# A nanobody against an OmpR/PhoB-type domain

The starting design was a 126-residue nanobody set against a largely helical face of an OmpR/PhoB-type domain-containing protein from an Erysipelotrichaceae bacterium.

Target: MEINMKLHLNKETRTVTSNGKSSRLTPIEYDILSYLMKHEDEVKSPEEIYQNVWKDDPFDCHLVISVHMRHIREKIEINPSRPQLIRVLRGKGYRFRESE

Starting design: QVQLQESGGGLVQAGGSLRLSCAASGSLSSMYVNGWYRQAPGKEREFVAGITPSGFPFYADSVKGRFTISRDNAKNTVYLQMNSLKPEDTAVYYCAVIMPTGDGDDEDYFDFTFYWGQGTQVTVSS

Computed backbone of the complex, before any changes:
Amino acid sequence: MEINMKLHLNKETRTVTSNGKSSRLTPIEYDILSYLMKHEDEVKSPEEIYQNVWKDDPFDCHLVISVHMRHIREKIEINPSRPQLIRVLRGKGYRFRESE
Amino acid sequence: QVQLQESGGGLVQAGGSLRLSCAASGSLSSMYVNGWYRQAPGKEREFVAGITPSGFPFYADSVKGRFTISRDNAKNTVYLQMNSLKPEDTAVYYCAVIMPTGDGDDEDYFDFTFYWGQGTQVTVSS
Repeated sequence: MEINMKLHLNKETRTVTSNGKSSRLTPIEYDILSYLMKHEDEVKSPEEIYQNVWKDDPFDCHLVISVHMRHIREKIEINPSRPQLIRVLRGKGYRFRESE
Repeated sequence: QVQLQESGGGLVQAGGSLRLSCAASGSLSSMYVNGWYRQAPGKEREFVAGITPSGFPFYADSVKGRFTISRDNAKNTVYLQMNSLKPEDTAVYYCAVIMPTGDGDDEDYFDFTFYWGQGTQVTVSS
């Protein structure tokens, strides 16, 4: 079974489109998703994500990132509780990978 | 189970202030985020503010600088101070408790269970 998960980000409207479904992203959600997509297949720690998006030293950032990540998954994943596009690697961070 | 009770909503003129409160009770873990969400008519529910167990606040861009979240851990109560209110802030405001649930599943290490209050109406008139 194959699902086409190719995402399109529109920077001007901050929308993400997948298979005809469009969702609006907050500025923070857009920045997080854009960062991960730019670094496809790379594992990014919560600290790395926080530093890139907030441009500030991370502090207590794991839960902050997790809350925003859940909001992103609700907009791009078929099942946010079993994500296919943004996977967590336990103890390491998050990785974006489109399906083949 | 977690019960949440919001209070403090109401009608206010633009430029005014309101303070929302949310008391939580029940089975709370030590690792949860308190949050506020809002939903205007015809719109999707959106994140407003959150606060970590260590007291670190974080905000949606649309409210940063105007809203302040705080928490009294002894009372299990979170507050949202809303200043410089705009008509666009008109919505039902929902308190949330967001608890990590990754203890039995490696793939969902950062998954969450959400508990919601019943909501409190905030109306900002011009």

All structures and binding effects were computed, not measured, and may be mistaken. Numbering runs sequentially along each chain, and residues are the binder's unless marked as the target's.

Val33 in CDR1 and Pro53, Phe56 and Phe58 in CDR2 covered a hydrophobic patch formed by target Leu63, Val64 and Val67. Framework Tyr37 and Phe47 met target His71, while CDR3 lay over target Ser66 and Arg70.

## CDR2 and CDR3 on the helical face

The first design was F58E/F110W. Phe58 had rested on target Val64 and Val67, and Phe110 on target Ser66 and Val88. The pair was predicted to impair binding severely. No reliable pose emerged, perhaps because glutamate brought a charge against the valines, though tryptophan's bulk could also have interfered.

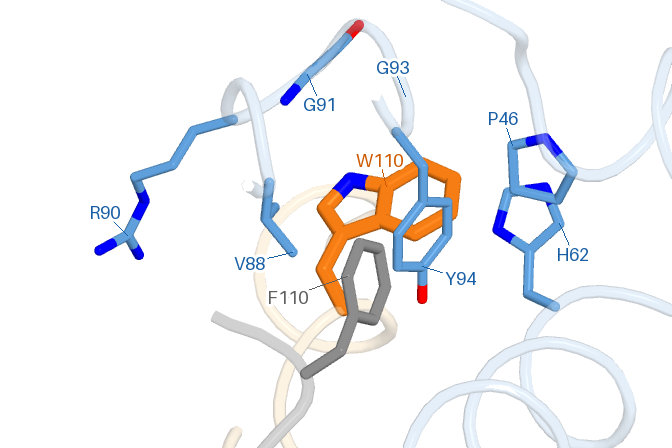
F110W near target His62, Val88 and Tyr94, with the old side chain gray, the new orange and target residues blue. Each close-up shows one of several predicted models, with close polar atoms joined by dashes; the discussion ignores those that don't recur across predictions.

S54R/F110T replaced a serine hydrogen-bonded to target Asp60, along with that same Phe110. Engineered into the starting design, the swaps tightened predicted binding, making this the current lead. Arg54 and Phe56 now lay against target Asp60, while Thr110 made no lasting contact. Charge attraction may have helped, although no salt bridge appeared.

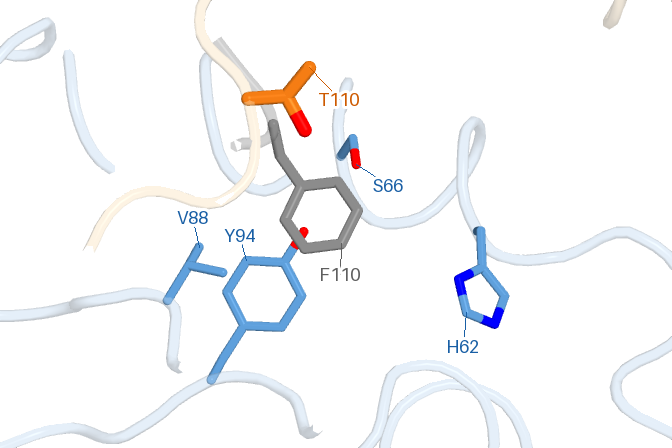
F110T beside target Ser66 and Val88.

P53L/F56G changed Pro53, which touched target Leu63, and Phe56, which touched target Asp60 and Val64. Under these swaps, predicted affinity moved sharply downward. The binder could not be placed confidently; losing proline while adding glycine may have loosened CDR2.

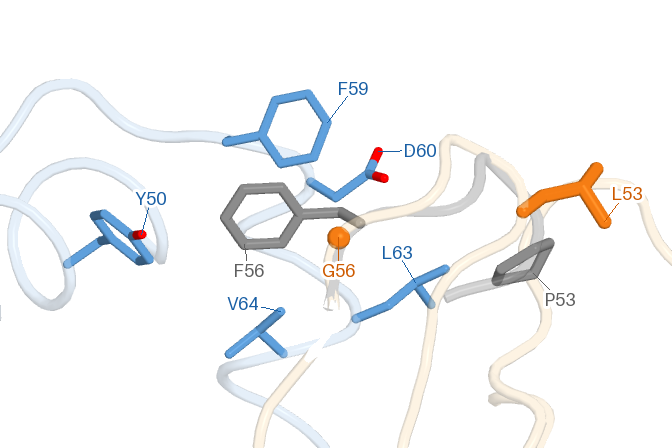
P53L/F56G near target Asp60, Leu63 and Val64.

In E107M/F114V, the original glutamate had grazed target Arg90 and the phenylalanine had leaned on target Arg70. The variant's modelled affinity stayed about level with the current lead, which was kept. Met107 reached target His62 and Thr110 target Arg73, possibly offsetting Val114's scant contact and Asp111's lost bonds.

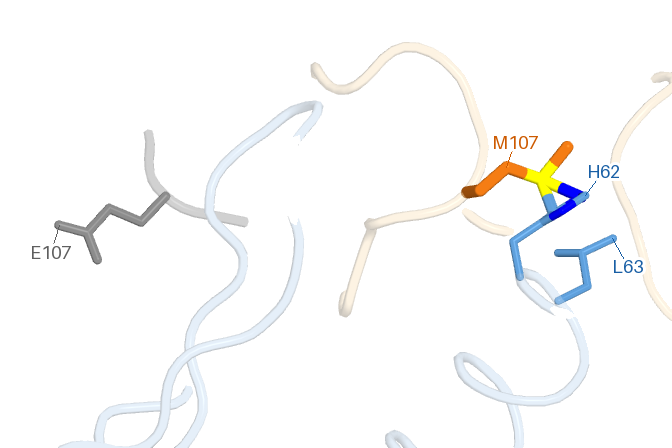
E107M near target His62 and Leu63, with the old binder overlaid on the new pose.

D111G/F114Y altered the same phenylalanine and Asp111, which formed a salt bridge with target Arg70 and a hydrogen bond with target Ser81. This was predicted to impair binding. Both new residues only brushed target Arg70. Since the previous design had tolerated losing those bonds, glycine's flexibility or tyrosine's hydroxyl may have mattered.

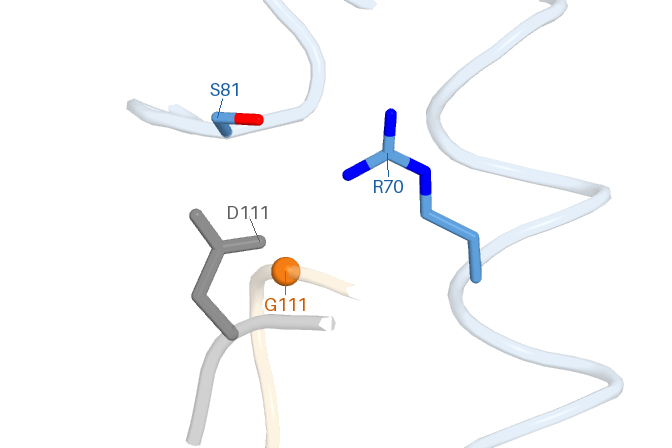
D111G beside target Arg70 and Ser81.

## The hydrophobic patch and its acidic edge

T52F/R54K changed two neighbours of target Asp60: Thr52 hydrogen-bonded to it and Arg54 lay against it. Built into the current lead, the pair greatly loosened predicted binding. No dependable pose remained. Lysine kept the charge, so a bulky ring replacing a small polar group seemed the likelier cause.

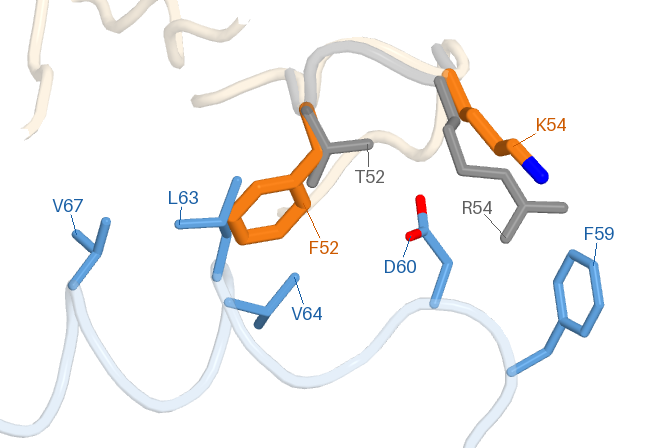
T52F/R54K overlaid on the earlier pose, near target Asp60 and Leu63.

F58M/D105G replaced a ring spanning target Val64, Val67 and His68, and an aspartate without a steady partner. Under these swaps, computed affinity moved downward. Met58 kept both valines, but it and Phe47 lost target His68, suggesting that a flexible chain filled this space less well.

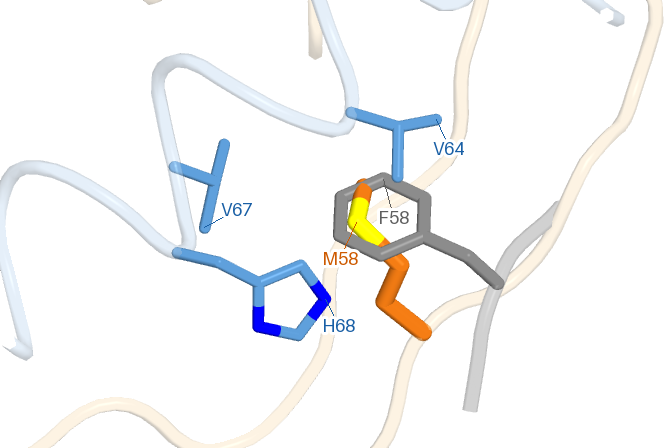
F58M with target Val64, Val67 and His68.

V33R/D111Q exchanged the valine on target Leu63 and Val67 and the aspartate bonded to target Arg70 and Ser81. The variant's predicted affinity sank far below the current lead's. No convincing complex formed, plausibly because a long, charged arginine suited the hydrophobic patch poorly.

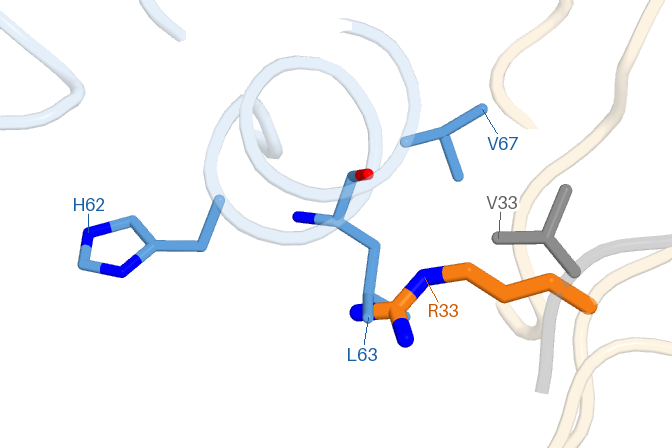
V33R overlaid on the earlier pose, near target His62, Leu63 and Val67.

V33R/D111G revisited those contacts with glycine at 111. It heavily impaired computed binding too, again leaving no trustworthy pose. The shared arginine was the natural suspect, although it was never tried alone.

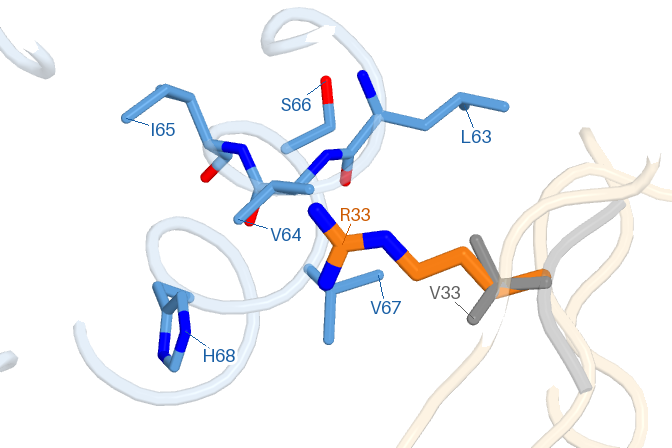
V33R on the earlier pose, beside target Leu63 through His68.

F56L/F58L replaced the two rings that shared target Val64. Introduced into the current lead, the leucines loosened modelled binding drastically. The pose became uncertain, suggesting that hydrophobicity without the matching shape was insufficient.

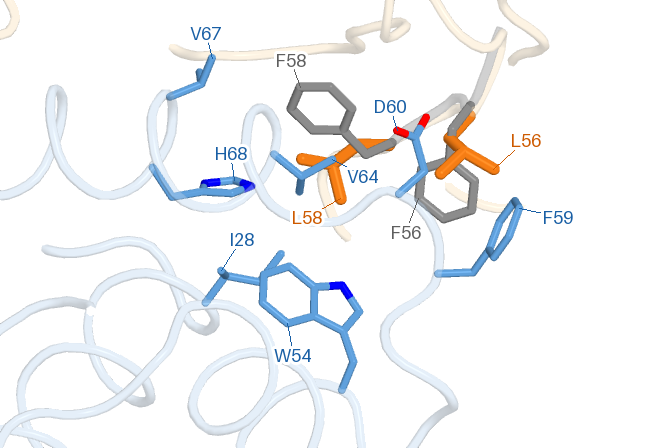
F56L/F58L overlaid on the earlier pose, near target Phe59, Val64 and Val67.

T52V/F56Y removed the hydroxyl bonded to target Asp60 and added one to the ring on target Asp60 and Val64. Under this pair, expected affinity fell. Val52 touched target Leu63, while Tyr56 hydrogen-bonded to target Tyr50 and rested on target Phe59 and Val64. These contacts apparently did not repay those lost at the target's aspartate.

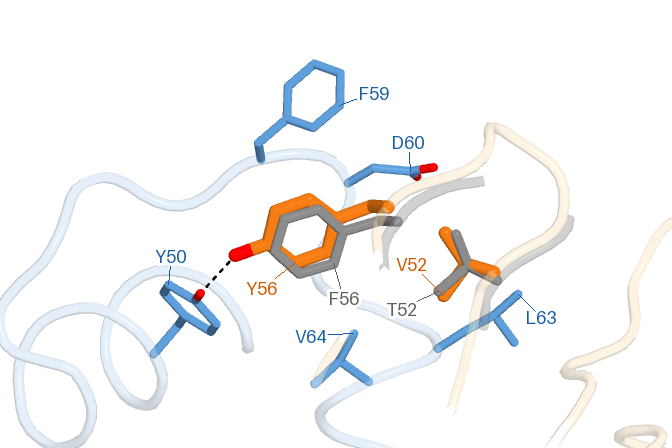
T52V/F56Y with target Tyr50, Asp60 and Leu63.

T52P/F56I changed the same two partners of target Asp60. This variant's computed affinity dropped far below the current lead's. No pose was dependable; proline could not donate threonine's hydrogen bond and may have distorted the loop, though isoleucine's share remained unknown.

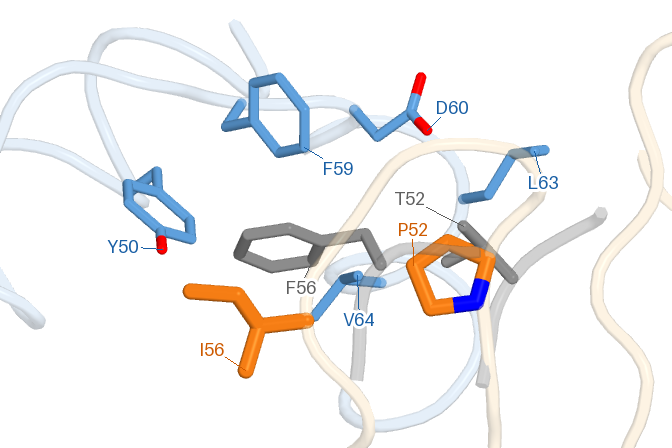
T52P/F56I near target Phe59, Asp60 and Val64.

## CDR1 and the CDR3 contacts

Y32Q/F112L replaced a tyrosine with no stable contact and a phenylalanine lying on target Ser66 and Arg70. The pair was predicted to improve binding, and this design became the current lead. Leu112 retained only target Arg70, and Asp111 lost its salt bridge, so the contacts did not explain the gain.

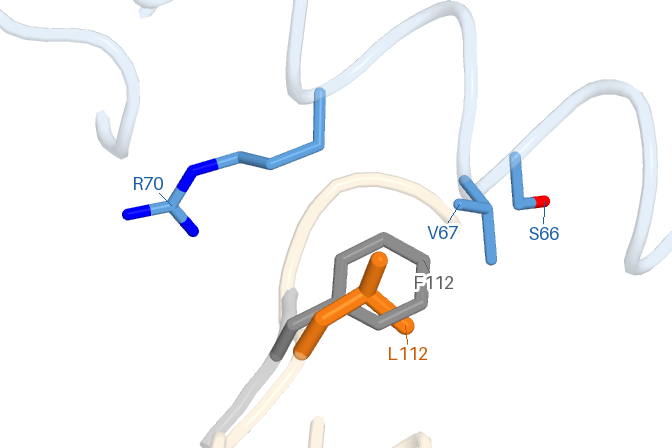
F112L beside target Ser66, Val67 and Arg70.

Y109E/L112Q changed that leucine and a tyrosine skimming target Ser66 and Tyr94. Engineered into the current lead, it loosened predicted binding. Glu109 formed a salt bridge with target Arg82, and Gln112 hydrogen-bonded to target Ser66. However, the binder shifted and Val33 and Pro53 left target Leu63, a loss that may have outweighed the polar gains.

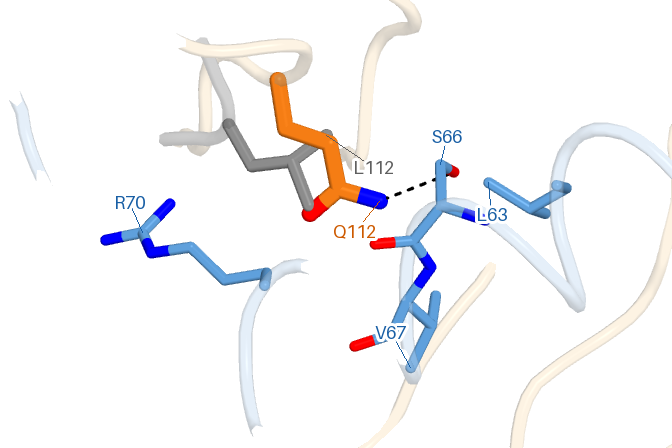
L112Q with target Leu63, Ser66 and Arg70.

In M31W/R54K, the methionine had grazed target Leu63 and the arginine had rested on target Asp60. Under these swaps, predicted affinity hardly moved, and neither was kept. Both replacements reproduced the old contacts, suggesting that either positive side chain could serve at 54.

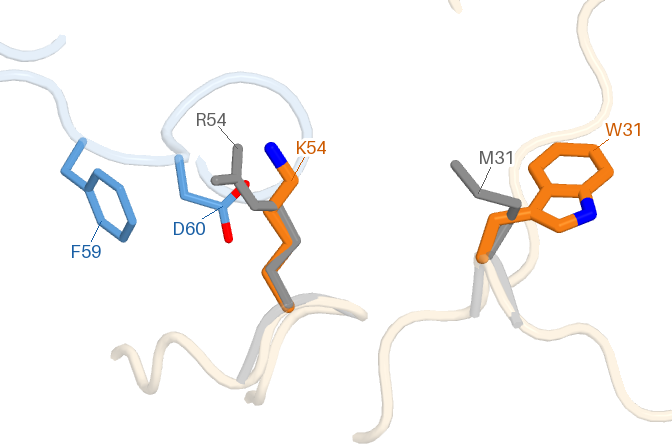
M31W/R54K with target Phe59 and Asp60.

## From the central patch to the rim

F58H/T110K replaced the ring on target Val64 and Val67 and a threonine then touching target Arg73. The variant's modelled affinity sank below the current lead's. In a shifted pose, His58 hydrogen-bonded to target Tyr50 and the backbone of target Asp60 but left target Val67, while Lys110 made only glancing contacts. The polar ring may have drawn the binder out of position.

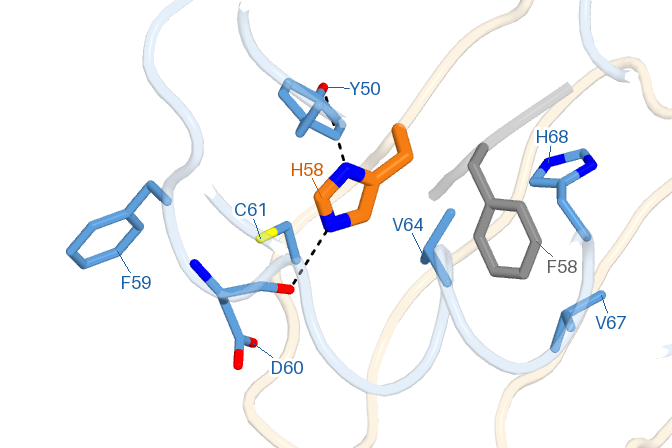
F58H among target Tyr50, Asp60, Cys61 and Val64.

F56T/P100F exchanged a ring on target Phe59, Asp60 and Val64 and a proline just reaching target Leu63. It improved predicted binding, and was carried forward. Thr56 hydrogen-bonded to target Asp60, Phe100 covered target Leu63 and Ser66, and Met31 settled onto that leucine. A hydroxyl beside the acid and a ring over the hydrophobic patch could both have helped.

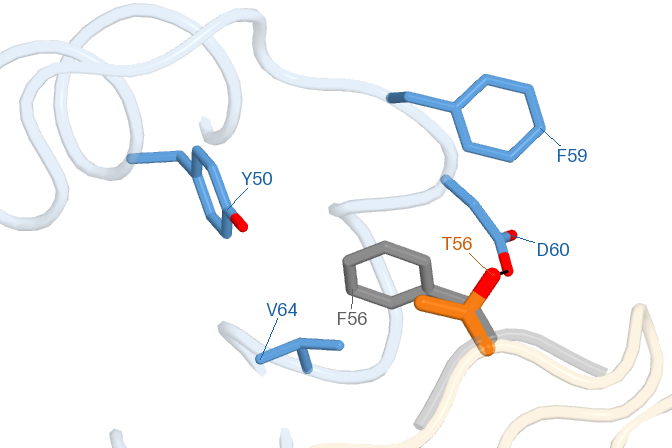
F56T near target Phe59, Asp60 and Val64.

D105E/D108Y changed Asp105, which lacked a steady partner, and Asp108, which brushed target Pro83. Added to the current lead, the swaps roughly preserved predicted binding and were not retained. Glu105 merely grazed target Arg90 and Tyr108 found no lasting contact, consistent with peripheral positions.

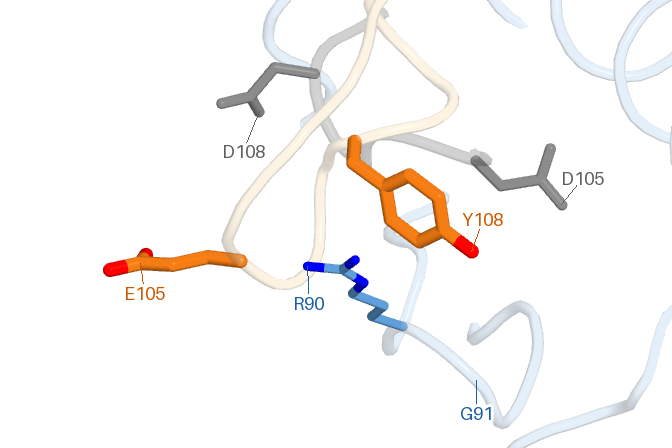
D105E/D108Y with target Arg90 and Gly91, the old binder overlaid on the new pose.

D108Y/T110G replaced the same Asp108 and a threonine now skimming target Ser81. Under this pair, computed affinity stayed about level, and the current lead stood. Tyr108 lay against target His62 and hydrogen-bonded to it, while Gly110 had no stable partner. A bond at the rim may have gained little over bonding to water.

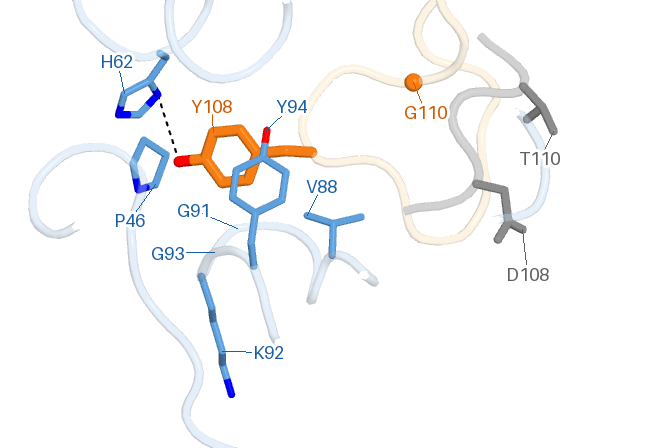
D108Y/T110G near target His62 and Tyr94, the old binder overlaid on the new pose.

## The whole interface

The best design combined Y32Q/S54R/F56T/P100F/F110T/F112L. It had a confidently modelled interface and was predicted to bind far better than the start.

Final design: QVQLQESGGGLVQAGGSLRLSCAASGSLSSMQVNGWYRQAPGKEREFVAGITPRGTPFYADSVKGRFTISRDNAKNTVYLQMNSLKPEDTAVYYCAVIMFTGDGDDEDYTDLTFYWGQGTQVTVSS

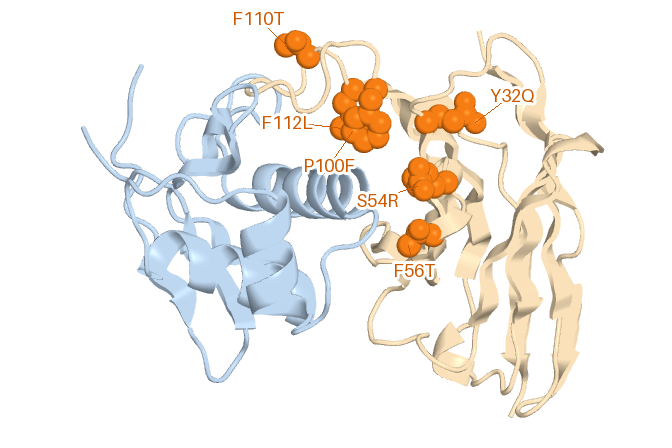
The final complex, with the target pale blue, the binder pale orange and changed side chains as orange spheres.

The predictions favored nonpolar cover for target Leu63, Val64 and Val67, supplied by Met31, Val33, Pro53, Phe58, Ile98 and Phe100. Every design replacing Phe58 fared worse, though each carried a second swap. Beside target Asp60, they favored small hydroxyl-bearing side chains at 52 and 56 and a positive one at 54.

Tyr37 and Phe47, never varied, held target His71, while hydrophobic Leu112 and Phe114 lay along target Arg70. Asp103 and Glu107 ended in salt bridges with target Arg90 and Arg87 respectively, but CDR3's polar contacts often changed without tracking the outcome.

The predictions argued against charge at 33 or 58, against giving up Thr52's hydrogen bond, and against gaining polar bonds at the expense of the hydrophobic patch.